Recognition of a DUF7352 Domain by a Nanobody: A Study in Successive Mutations

The target is a DUF7352 domain-containing protein from the bacterium Nitrincola; the chain studied may be only one domain of it.

Target sequence: MKTIRQVTLDAHKPVNELLLREGYRIVKTEFSLLNQSIVAWIEEPLRADLPLLPCFLKVIENSQPVPLVYEYVSSAFNPFESKAVHLFKVPESVARAEPTTLSAVA

The site combines strands and loops. One part runs from Glu30 through Phe31, Ser32, Leu33 and Leu34 to Asn35, with Val39 and Trp41 close by. The other holds Tyr72 to Phe77, then Pro79 and Phe80, with Ser82, Ala84 and His86 beside them. It is a largely greasy surface, interrupted by serines and one acidic residue.

The binder is a nanobody, a single antibody domain that reaches its target mainly through three loops, CDR1 to CDR3. Its residues are numbered sequentially along the chain shown, not by an antibody scheme.

Starting binder: DVQLVESGGGSVQAGGSLRLSCAASGRSISEFHMAWFRQAPGKEREFVVAIQRSLNETSYADSVKGRFTISVDNAKDTVYLQMNSLKPEDTAVYYCAAFRWDQVVPKPYFYWGLGTQVTVSS

Predicted structure:
């Protein structure tokens, strides 16, 4: 059996860390006007015997440079700014090395 | 296409209340995200509030939070804007909007009503 849940990402974080059940899949994204960021629908197995895996996600504005090692996931369109935002999966080694000194808490 | 007609505008003194209605025809409002915008004379159109049905989220402009409440009656294909504690700065033509988007379309389609005037005197 499977479940799908919504997860709101923080566009201001250098990276968003999620703990997701092995076999997860990001199935849809949408721009949230309330949060000014991406909401992702994530499908997960309902299997307690499967491990939780870290998943590192970054919200990047259109036309911004993106490292080649980041894996594209999906895009969402902000209807009022005529710009897309893009969701990328960041490799764990890179995500754990990301500096946080310039990012605000929360 | 969907047609939107606003009503309920008028003149009120500061501190008063008004309730705007937006009646839809042609297509069901359940197919759309719904919003209110306003435009004061000589200013650009300003976002007031939106309902994102897919996310079950409502987003208000900071200038109206706590004073305005959007609601929807799907059976009547009507959207409402309850405006309380009105200020002279709220004076504007208020427009109802319906919109959709997806990942294939780079920009959403907006359907606009004709607007209803709200005037708040001090």
């Amino acid at each position: 059996m499977k479940t799908i849940r919504q997860v709101t990402l923080d566009a201001h974080k250098p990276v968003n860390e999620l703990l997701l059940r092995e076999g997860y899949r990001i199935v849809k994204t949408e721009f949230s006007l309330l949060n000014q960021s991406i909401v992702a629908w994530i499908e997960e197995p309902l299997r307690a015997d499967l491990p939780l895996l870290p998943c590192f996600l970054k919200v990047i504005e259109n036309s911004q440079p993106v490292p080649l090692v980041y894996e594209y996931v999906s895009s969402a369109f902000n209807p009022f700014e005529s710009k897309a935002v893009h969701l990328f999966k960041v490799p764990e080694s890179v995500a754990r090395a990301e500096p946080t000194t310039l990012s605000a808490v929360a | 296409d969907v047609q939107l007609v606003e009503s309920g505008g008028g003149s009120v003194q500061a501190g008063g209340s008004l309730r705007l209605s937006c009646a839809a025809s042609g297509r069901s409002i359940s197919e759309f995200h719904m919003a209110w915008f306003r435009q004061a004379p000589g200013k650009e159109r300003e976002f007031v509030v939106a309902i994102q049905r897919s996310l079950n989220e409502t987003s208000y402009a900071d200038s109206v939070k706590g004073r305005f409440t959007i609601s929807v009656d799907n059976a009547k294909d009507t959207v409402y804007l309850q405006m309380n504690s009105l200020k002279p700065e709220d004076t504007a033509v208020y427009y109802c909007a319906a919109f959709r988007w997806d990942q294939v379309v780079p920009k959403p389609y907006f359907y606009w009503g004709l607007g209803t005037q709200v005037t708040v005197s001090s």

Every structure and every outcome below is computed, by predicting the complex and judging its interface; nothing here is measured. Each round tests one or two mutations on the current lead, the best design up to that point.

Round 1. The mutations are Phe99 to Leu and Phe110 to Val, both in CDR3. In the starting binder, Phe99 lies against the target's Pro79, and Phe110 against Pro79 and Phe80. What is modeled in this case is a double change that appears to impair binding to the target, so the starting design remains the current lead. Leu99 touches Pro79 and Phe80, while Val110 keeps only Phe80. The binder's Phe47 and Pro108 also lose contacts. Reduced aromatic surface may be the cost, though the pair cannot say at which position.

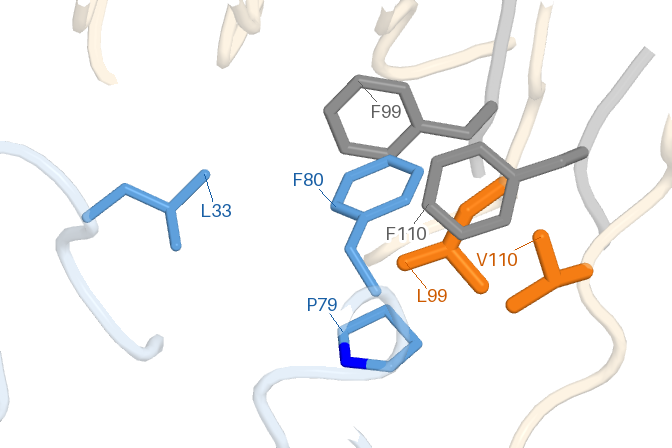
Phe99 to Leu and Phe110 to Val near target residues Leu33, Pro79 and Phe80, with the old side chains gray, the new ones orange and the target's residues blue. Here and below, any dashes link polar atoms that lie close in one sampled model; some don't hold up in repeat predictions, and the text doesn't count them.

Round 2. Ser59 to Glu in CDR2 is combined with Phe110 to Ile. Ser59 sits against the target's Leu33 and Leu34; Phe110 covers Pro79 and Phe80. The double variant is predicted to lose affinity for the target, and the lead is unchanged. The model gives no dependable placement for either new side chain. One plausible cost is the charge that Glu59 would bring to a pair of leucines.

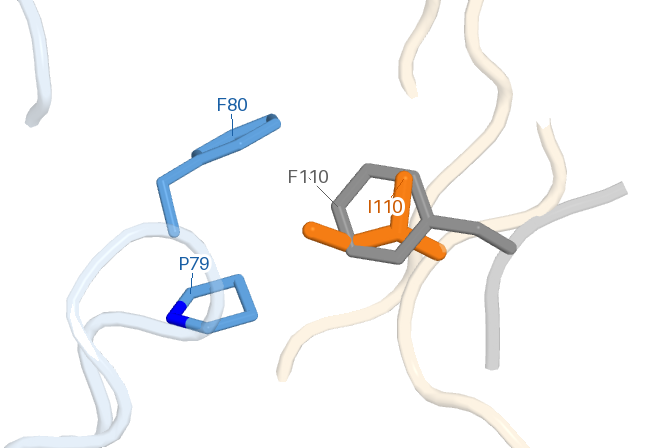
Phe110 to Ile, beside target residues Pro79 and Phe80.

Round 3. Leu55 to Phe in CDR2 is paired with Phe110 to Tyr. Leu55 nestles among the target's Glu30, Ser32, Val39 and Trp41, and Phe110 again meets Pro79 and Phe80. If both are introduced, the predicted verdict for binding is severe impairment, and the starting design stays in place. Neither new side chain is placed reliably, so contacts cannot explain the drop. The bulkier ring at 55 may simply fit poorly where leucine sits.

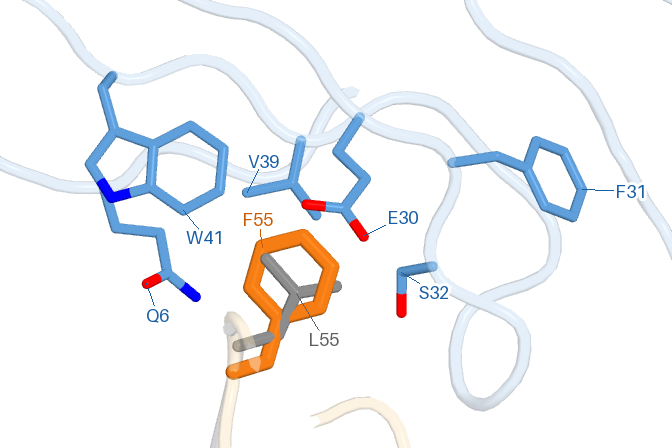
Leu55 to Phe, among target residues Gln6, Glu30, Phe31, Ser32, Val39 and Trp41.

Round 4. His33 to Ile in CDR1 is joined by Phe110 to Leu. His33 makes only slight contact with the target's Glu30, while Phe110 packs against Pro79 and Phe80. What is modeled here is a pair that appears to enhance binding to the target, and it becomes the current lead. The whole pose shifts. Ile33 now rests on the target's Leu33 and Pro79, and Leu110 on Phe77. Binder Glu57 adds a hydrogen bond to the backbone of Leu33, though Phe37 leaves Phe80. A greasy residue at 33 suits these neighbors, but the credit belongs to the pair.

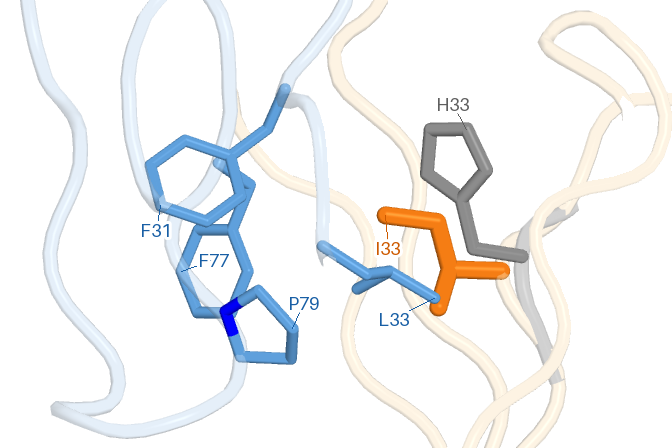
His33 to Ile near target residues Phe31, Leu33, Phe77 and Pro79, with the old binder laid onto the new pose.

Round 5. Leu55 to Glu and Glu57 to Pro both fall in CDR2. Leu55 still packs on the target's Glu30, Ser32, Val39 and Trp41. Glu57 packs on Ser32 and Leu34, and hydrogen-bonds to Ser32 and to the backbone of Leu33 and Leu34. The variant is predicted to lose a great deal of affinity for the target, so the lead from round 4 stands. The new side chains have no trustworthy position. Proline's side chain cannot make hydrogen bonds like those of Glu57, which may account for part of the loss.

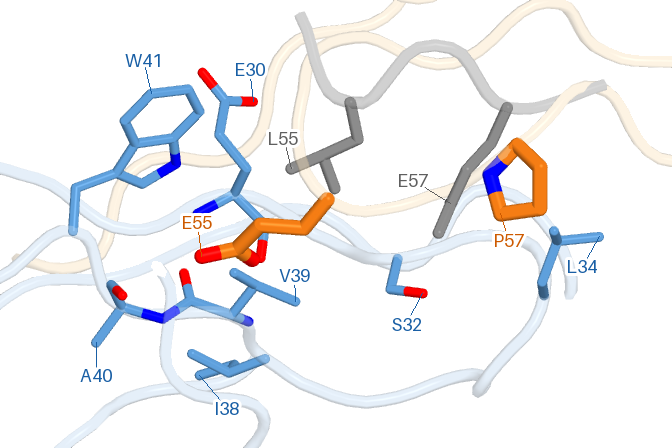
Leu55 to Glu and Glu57 to Pro near target residues Glu30, Ser32, Leu34, Ile38, Val39, Ala40 and Trp41, with the variant laid onto the earlier design's pose.

Round 6. Leu55 to Glu returns, now with Phe99 to Asn. Leu55 has the same four target neighbors, and Phe99 packs on Phe77 and Pro79. If the two are introduced, the predicted verdict for binding is again heavy impairment; the current lead is kept. Neither replacement is confidently placed. Glu55 would carry a negative charge toward the target's own Glu30, a likely source of repulsion, but the share owed to Asn99 is unknown.

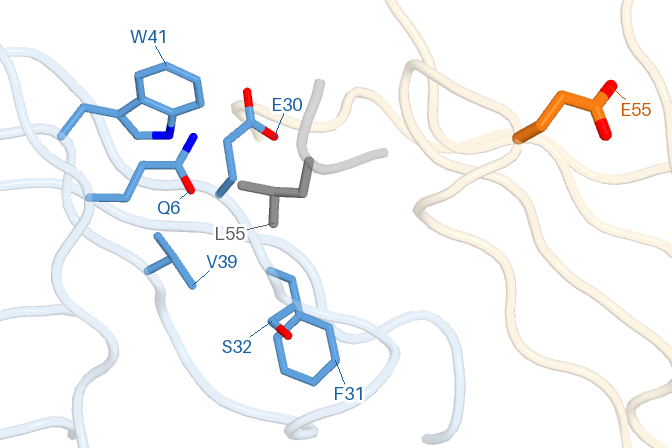
Leu55 to Glu near target residues Gln6, Glu30, Phe31, Ser32, Val39 and Trp41, with the variant laid onto the earlier design's pose.

Round 7. Leu110 to Glu is a single mutation in CDR3. Leu110 packs on the target's Phe77. What is modeled in this case is a change that appears to enhance binding to the target, and the variant becomes the current lead. Glu110 keeps the contact with Phe77 and adds a hydrogen bond to Ser82. That polar partner probably explains why a charged side chain is welcome here.

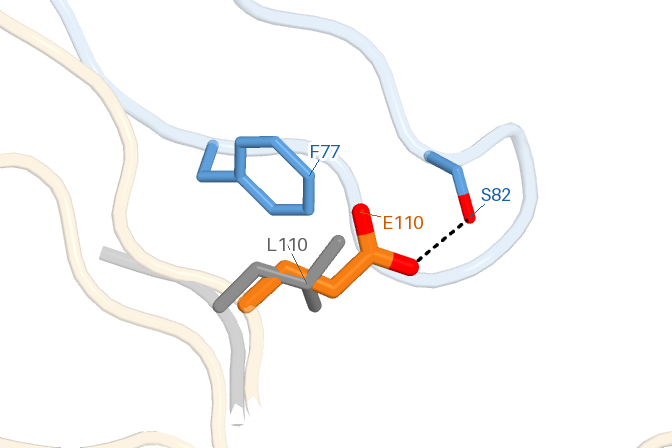
Leu110 to Glu, beside target residues Phe77 and Ser82.

Round 8. Ser54 to Arg and Glu57 to Ile are both in CDR2. Ser54 only grazes the target's Glu30 and Trp41, whereas Glu57 holds Ser32 and the backbone of Leu33 and Leu34. The double variant is predicted to suffer a large loss of affinity, and the current lead does not change. No reliable pose emerges for either residue. Isoleucine has no side-chain group to replace the hydrogen bonds of Glu57, the likeliest cost.

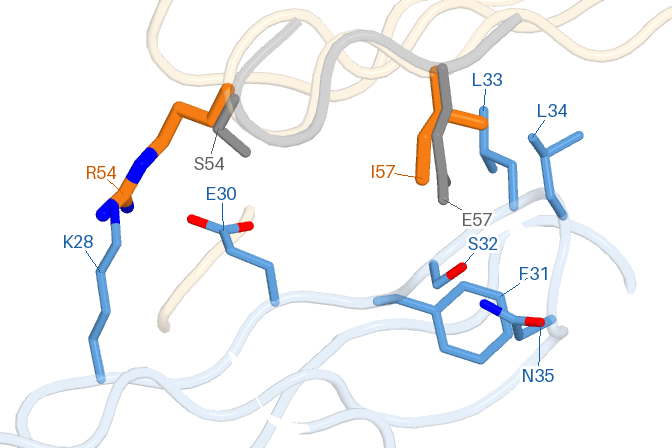
Glu57 to Ile and Ser54 to Arg near target residues Lys28, Glu30, Phe31, Ser32, Leu33, Leu34 and Asn35, with the variant laid onto the earlier design's pose.

Round 9. Glu57 to Thr is tested alone, against the same contacts with Ser32, Leu33 and Leu34 of the target. If it is introduced, the predicted verdict for binding is strong impairment, and the lead holds. Thr57 touches only Leu34. Binder Gln52 and Ser54 gain hydrogen bonds, to the backbone of Leu33 and to Glu30, yet binder residues Ile33, Ala50 and Trp101 each lose a contact. Threonine is polar but shorter and uncharged, which probably leaves it unable to do glutamate's work.

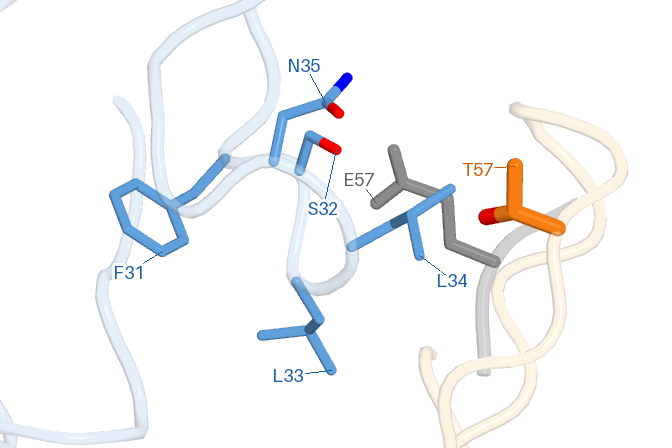
Glu57 to Thr, near target residues Phe31, Ser32, Leu33, Leu34 and Asn35.

Round 10. Gln52 to Ser in CDR2 accompanies Glu110 to Ala in CDR3. Gln52 packs on the target's Leu33 and hydrogen-bonds to Glu30 and to the backbone of Phe31; Glu110 reaches Phe77 and Ser82. What is modeled here appears to impair binding to the target, so the lead is retained. Ser52 keeps only Leu33, and Ala110 has no lasting contact, although Ser54 picks up a hydrogen bond to Glu30. Both replacements are smaller and make fewer contacts, a probable reason, with the blame undivided.

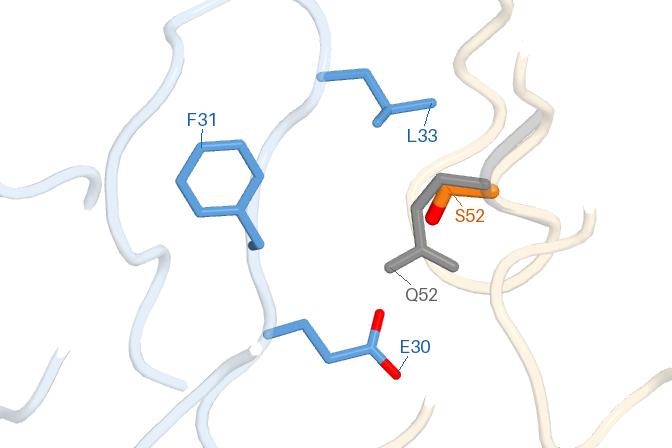
Gln52 to Ser, near target residues Glu30, Phe31 and Leu33.

Round 11. Thr58 to Ile in CDR2 is coupled with Pro106 to Phe in CDR3. Thr58 lightly brushes the target's Leu34, and Pro106 touches nothing consistently. The double variant is predicted to gain affinity for the target, and it takes over as the current lead. Ile58 still only brushes Leu34, while Phe106 packs on Tyr72; Trp101 gives up His86. The new aromatic contact is the more visible change, but the pair does not prove that it is the cause.

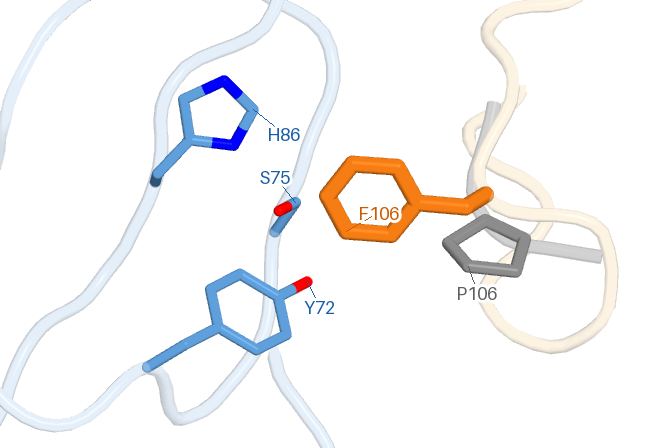
Pro106 to Phe, near target residues Tyr72, Ser75 and His86.

Round 12. Ile33 to Phe is combined with Glu110 to Asp. Ile33 packs on the target's Leu33 and Pro79, and in this lead Glu110 is only lightly in touch with Phe77 and Ser82. If both are introduced, the predicted verdict for binding is marked impairment, and the current lead remains. Phe33 meets the same two residues, but Asp110 makes no steady contact, perhaps because it is shorter. Trp101 and Gln103 lose contacts with Ala76, Ser74 and Ser75. These changes do not fully explain so large a drop.

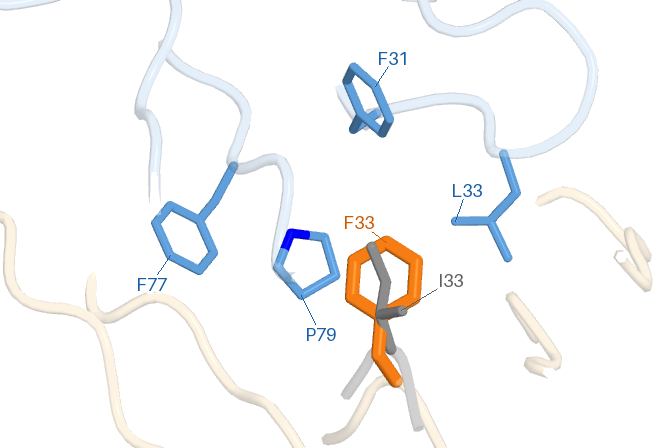
Ile33 to Phe, near target residues Phe31, Leu33, Phe77 and Pro79.

Round 13. Glu57 to Phe is paired with Pro108 to Met in CDR3. Glu57 retains its contacts with the target's Ser32, Leu33 and Leu34, and Pro108 packs on Phe77. What is modeled in this case appears to impair binding to the target severely; the lead is not replaced. Neither side chain settles into a dependable position. Phenylalanine may pack, but its side chain cannot offer the hydrogen bonds that glutamate makes here.

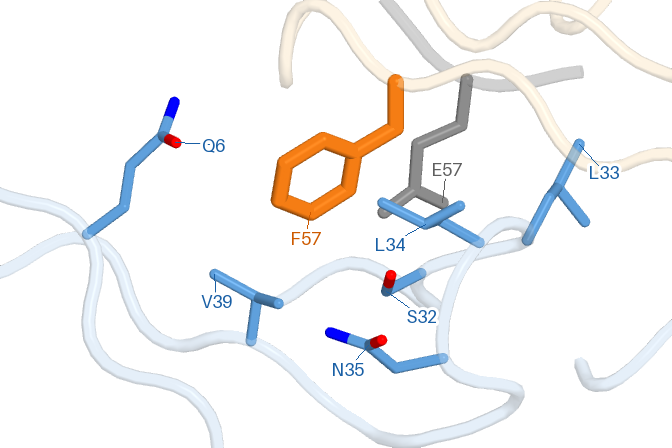
Glu57 to Phe, near target residues Gln6, Ser32, Leu33, Leu34, Asn35 and Val39.

Round 14. Ile33 to Thr stands alone. Ile33 packs on the target's Leu33 and Pro79. The variant is predicted to lose affinity for the target, and the current lead carries on. Thr33 only skims Glu30 and Leu33. Ala50 leaves Leu33, and Glu57 loses its hydrogen bond to the backbone there, despite new contacts from Gln52, Ser59 and Trp101. A smaller, more polar side chain likely suits this greasy spot less well.

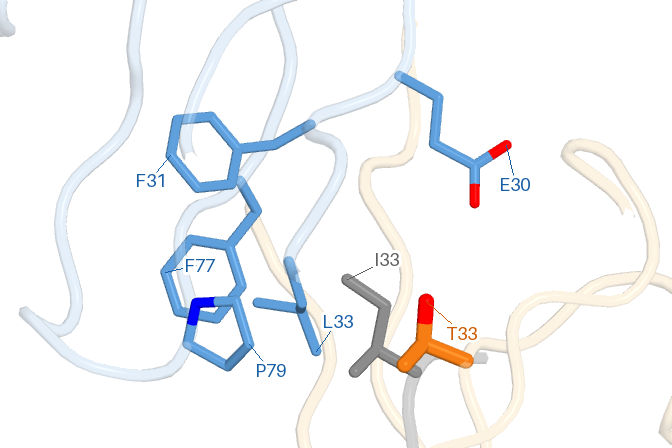
Ile33 to Thr, near target residues Glu30, Phe31, Leu33, Phe77 and Pro79.

Round 15. Ile51 to Val and Glu57 to Phe share CDR2. Ile51 scarcely meets the target's Leu33, while Glu57 makes its usual contacts with Ser32, Leu33 and Leu34. If the pair is introduced, the predicted verdict for binding is profound impairment, and the lead is unaltered. Phe57 packs on Leu34 alone, Val51 has no steady contact, and Ala50 comes away from Leu33. The lost hydrogen bonds of Glu57 are again the likely main cost.

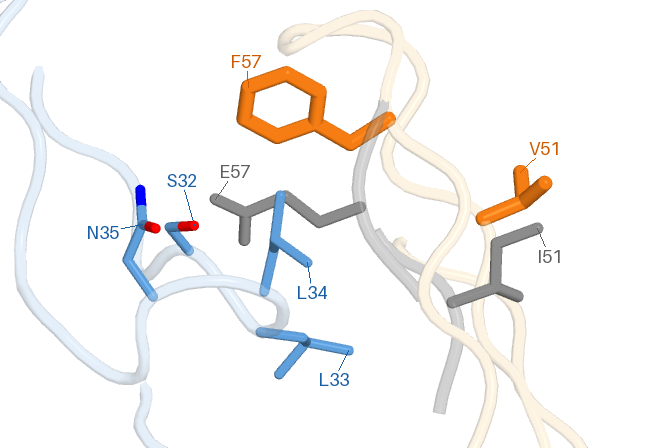
Glu57 to Phe and Ile51 to Val, near target residues Ser32, Leu33, Leu34 and Asn35.

Round 16. Arg53 to Gln in CDR2 is tested with Tyr109 to Leu in CDR3. Neither original residue has a steady contact with the target. What is modeled here appears to leave binding to the target essentially unaffected, so the current lead stays. The new residues make no steady contact either. Elsewhere, Trp101 gains His86 while Gln103 loses Ser74 and the backbone of Ser75. Positions that do not meet the target probably have little direct influence.

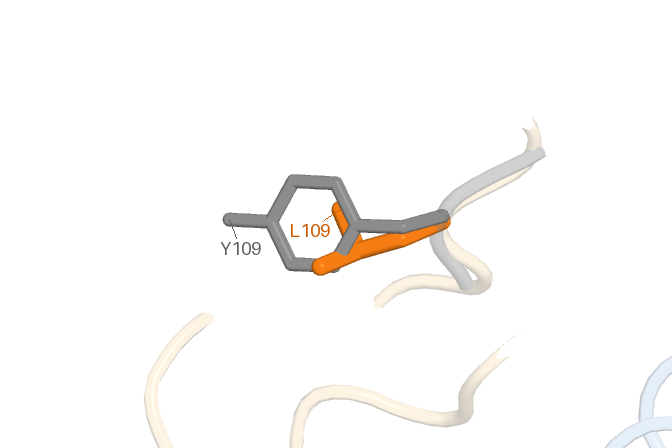
Tyr109 to Leu, with no target residue close enough to be drawn.

Round 17. Ile29 to Val in CDR1 joins Arg53 to Gln. Both old residues lack steady contact with the target. The double variant is predicted to keep about the affinity of the current lead, which is not replaced. Val29 and Gln53 also stay clear of the target, and the only contact change is Trp101 meeting His86. Such a mild pair of changes, away from the interface, plausibly alters little.

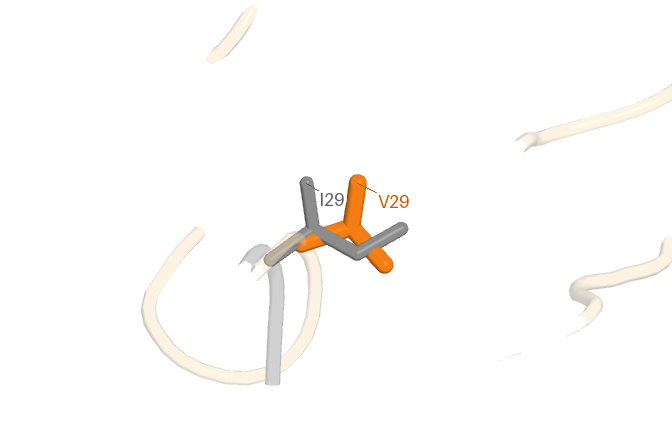
Ile29 to Val, with no target residue close enough to be drawn.

Round 18. Gln52 to Asn is combined with Val105 to Leu in CDR3. Gln52 touches the target's Glu30, Phe31 and Leu33; Val105 has no steady contact. If both are introduced, the predicted verdict for binding is no real change, and the lead is kept. Asn52 retains Leu33 and the hydrogen bond to the backbone of Phe31 but loses Glu30, on which Ser54 now packs. Glu57 drops its hydrogen bond to the backbone of Leu34. Asparagine's similar polar group probably preserves enough of the contact.

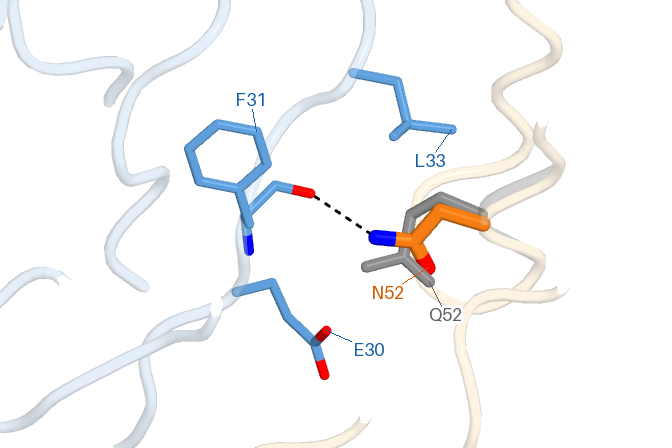
Gln52 to Asn, near target residues Glu30, Phe31 and Leu33.

Round 19. Tyr109 to Leu is examined by itself, at a position without steady contact with the target. What is modeled in this case appears to leave binding to the target about the same, and the current lead is retained. Leu109 makes no steady contact either, which fits the small effect.

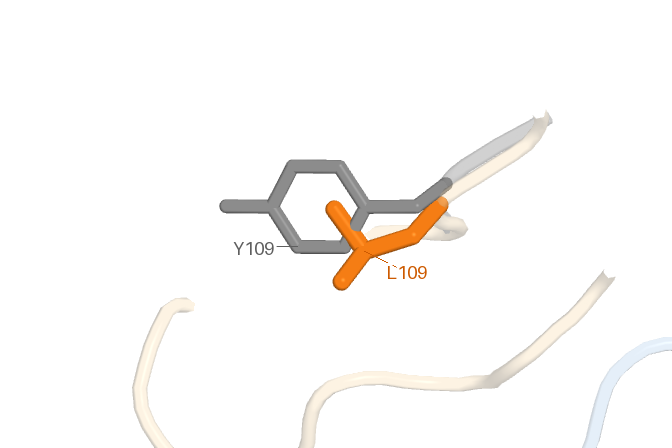
Tyr109 to Leu alone, with no target residue close enough to be drawn.

The best design overall is therefore the lead from round 11, carrying Ile33, Ile58, Phe106 and Glu110. It is predicted to be far better than the starting binder; whether it binds in reality is unknown.

Final binder: DVQLVESGGGSVQAGGSLRLSCAASGRSISEFIMAWFRQAPGKEREFVVAIQRSLNEISYADSVKGRFTISVDNAKDTVYLQMNSLKPEDTAVYYCAAFRWDQVVFKPYEYWGLGTQVTVSS

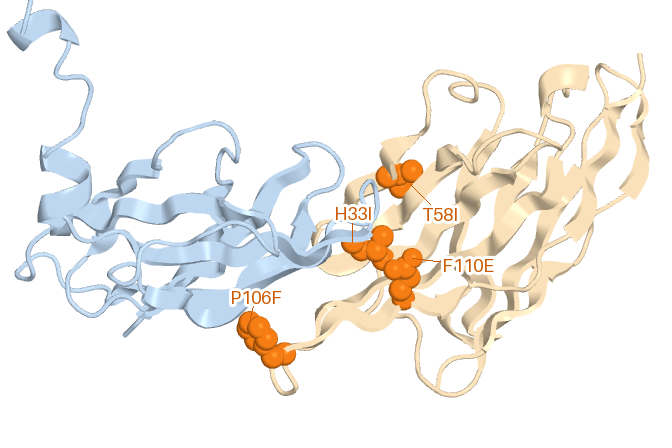
The whole final complex, with the target pale blue, the binder pale orange and the side chains that differ from the start shown as orange spheres.

What this target wants, according to the predictions, is a binder that joins greasy packing to well-placed polar contacts. Position 57 gives the firmest lesson. They favor glutamate, which engages the target's Ser32 and the backbone of Leu33 and Leu34; threonine alone is costly, and proline, isoleucine and phenylalanine all appear in heavily losing pairs. Position 33 favors isoleucine against the target's Leu33 and Pro79: threonine alone is worse, and phenylalanine fails alongside another change.

Position 55 favors leucine among Glu30, Ser32, Val39 and Trp41. Glutamate and phenylalanine there both belong to poor pairs, so the advice to avoid charge or extra bulk is reasonable but not isolated. At 110, glutamate improves on leucine by itself, reaching Phe77 and Ser82; alanine and the shorter aspartate look unpromising, though only in pairs. Position 52 seems to need a polar side chain that holds the backbone of Phe31, with asparagine as acceptable as glutamine. Phenylalanine at 99, over Phe77 and Pro79, is best left alone, since its replacements occur only in losing pairs.

Phe106 against Tyr72 is promising, but its benefit is not separated from that of Ile58. Positions 29, 53, 105 and 109, which lie off the interface, tolerate the modest changes tried and offer little predicted gain. The predictions favor keeping the contacts at 33, 55 and 57 intact before looking for additions at the CDR3 edge.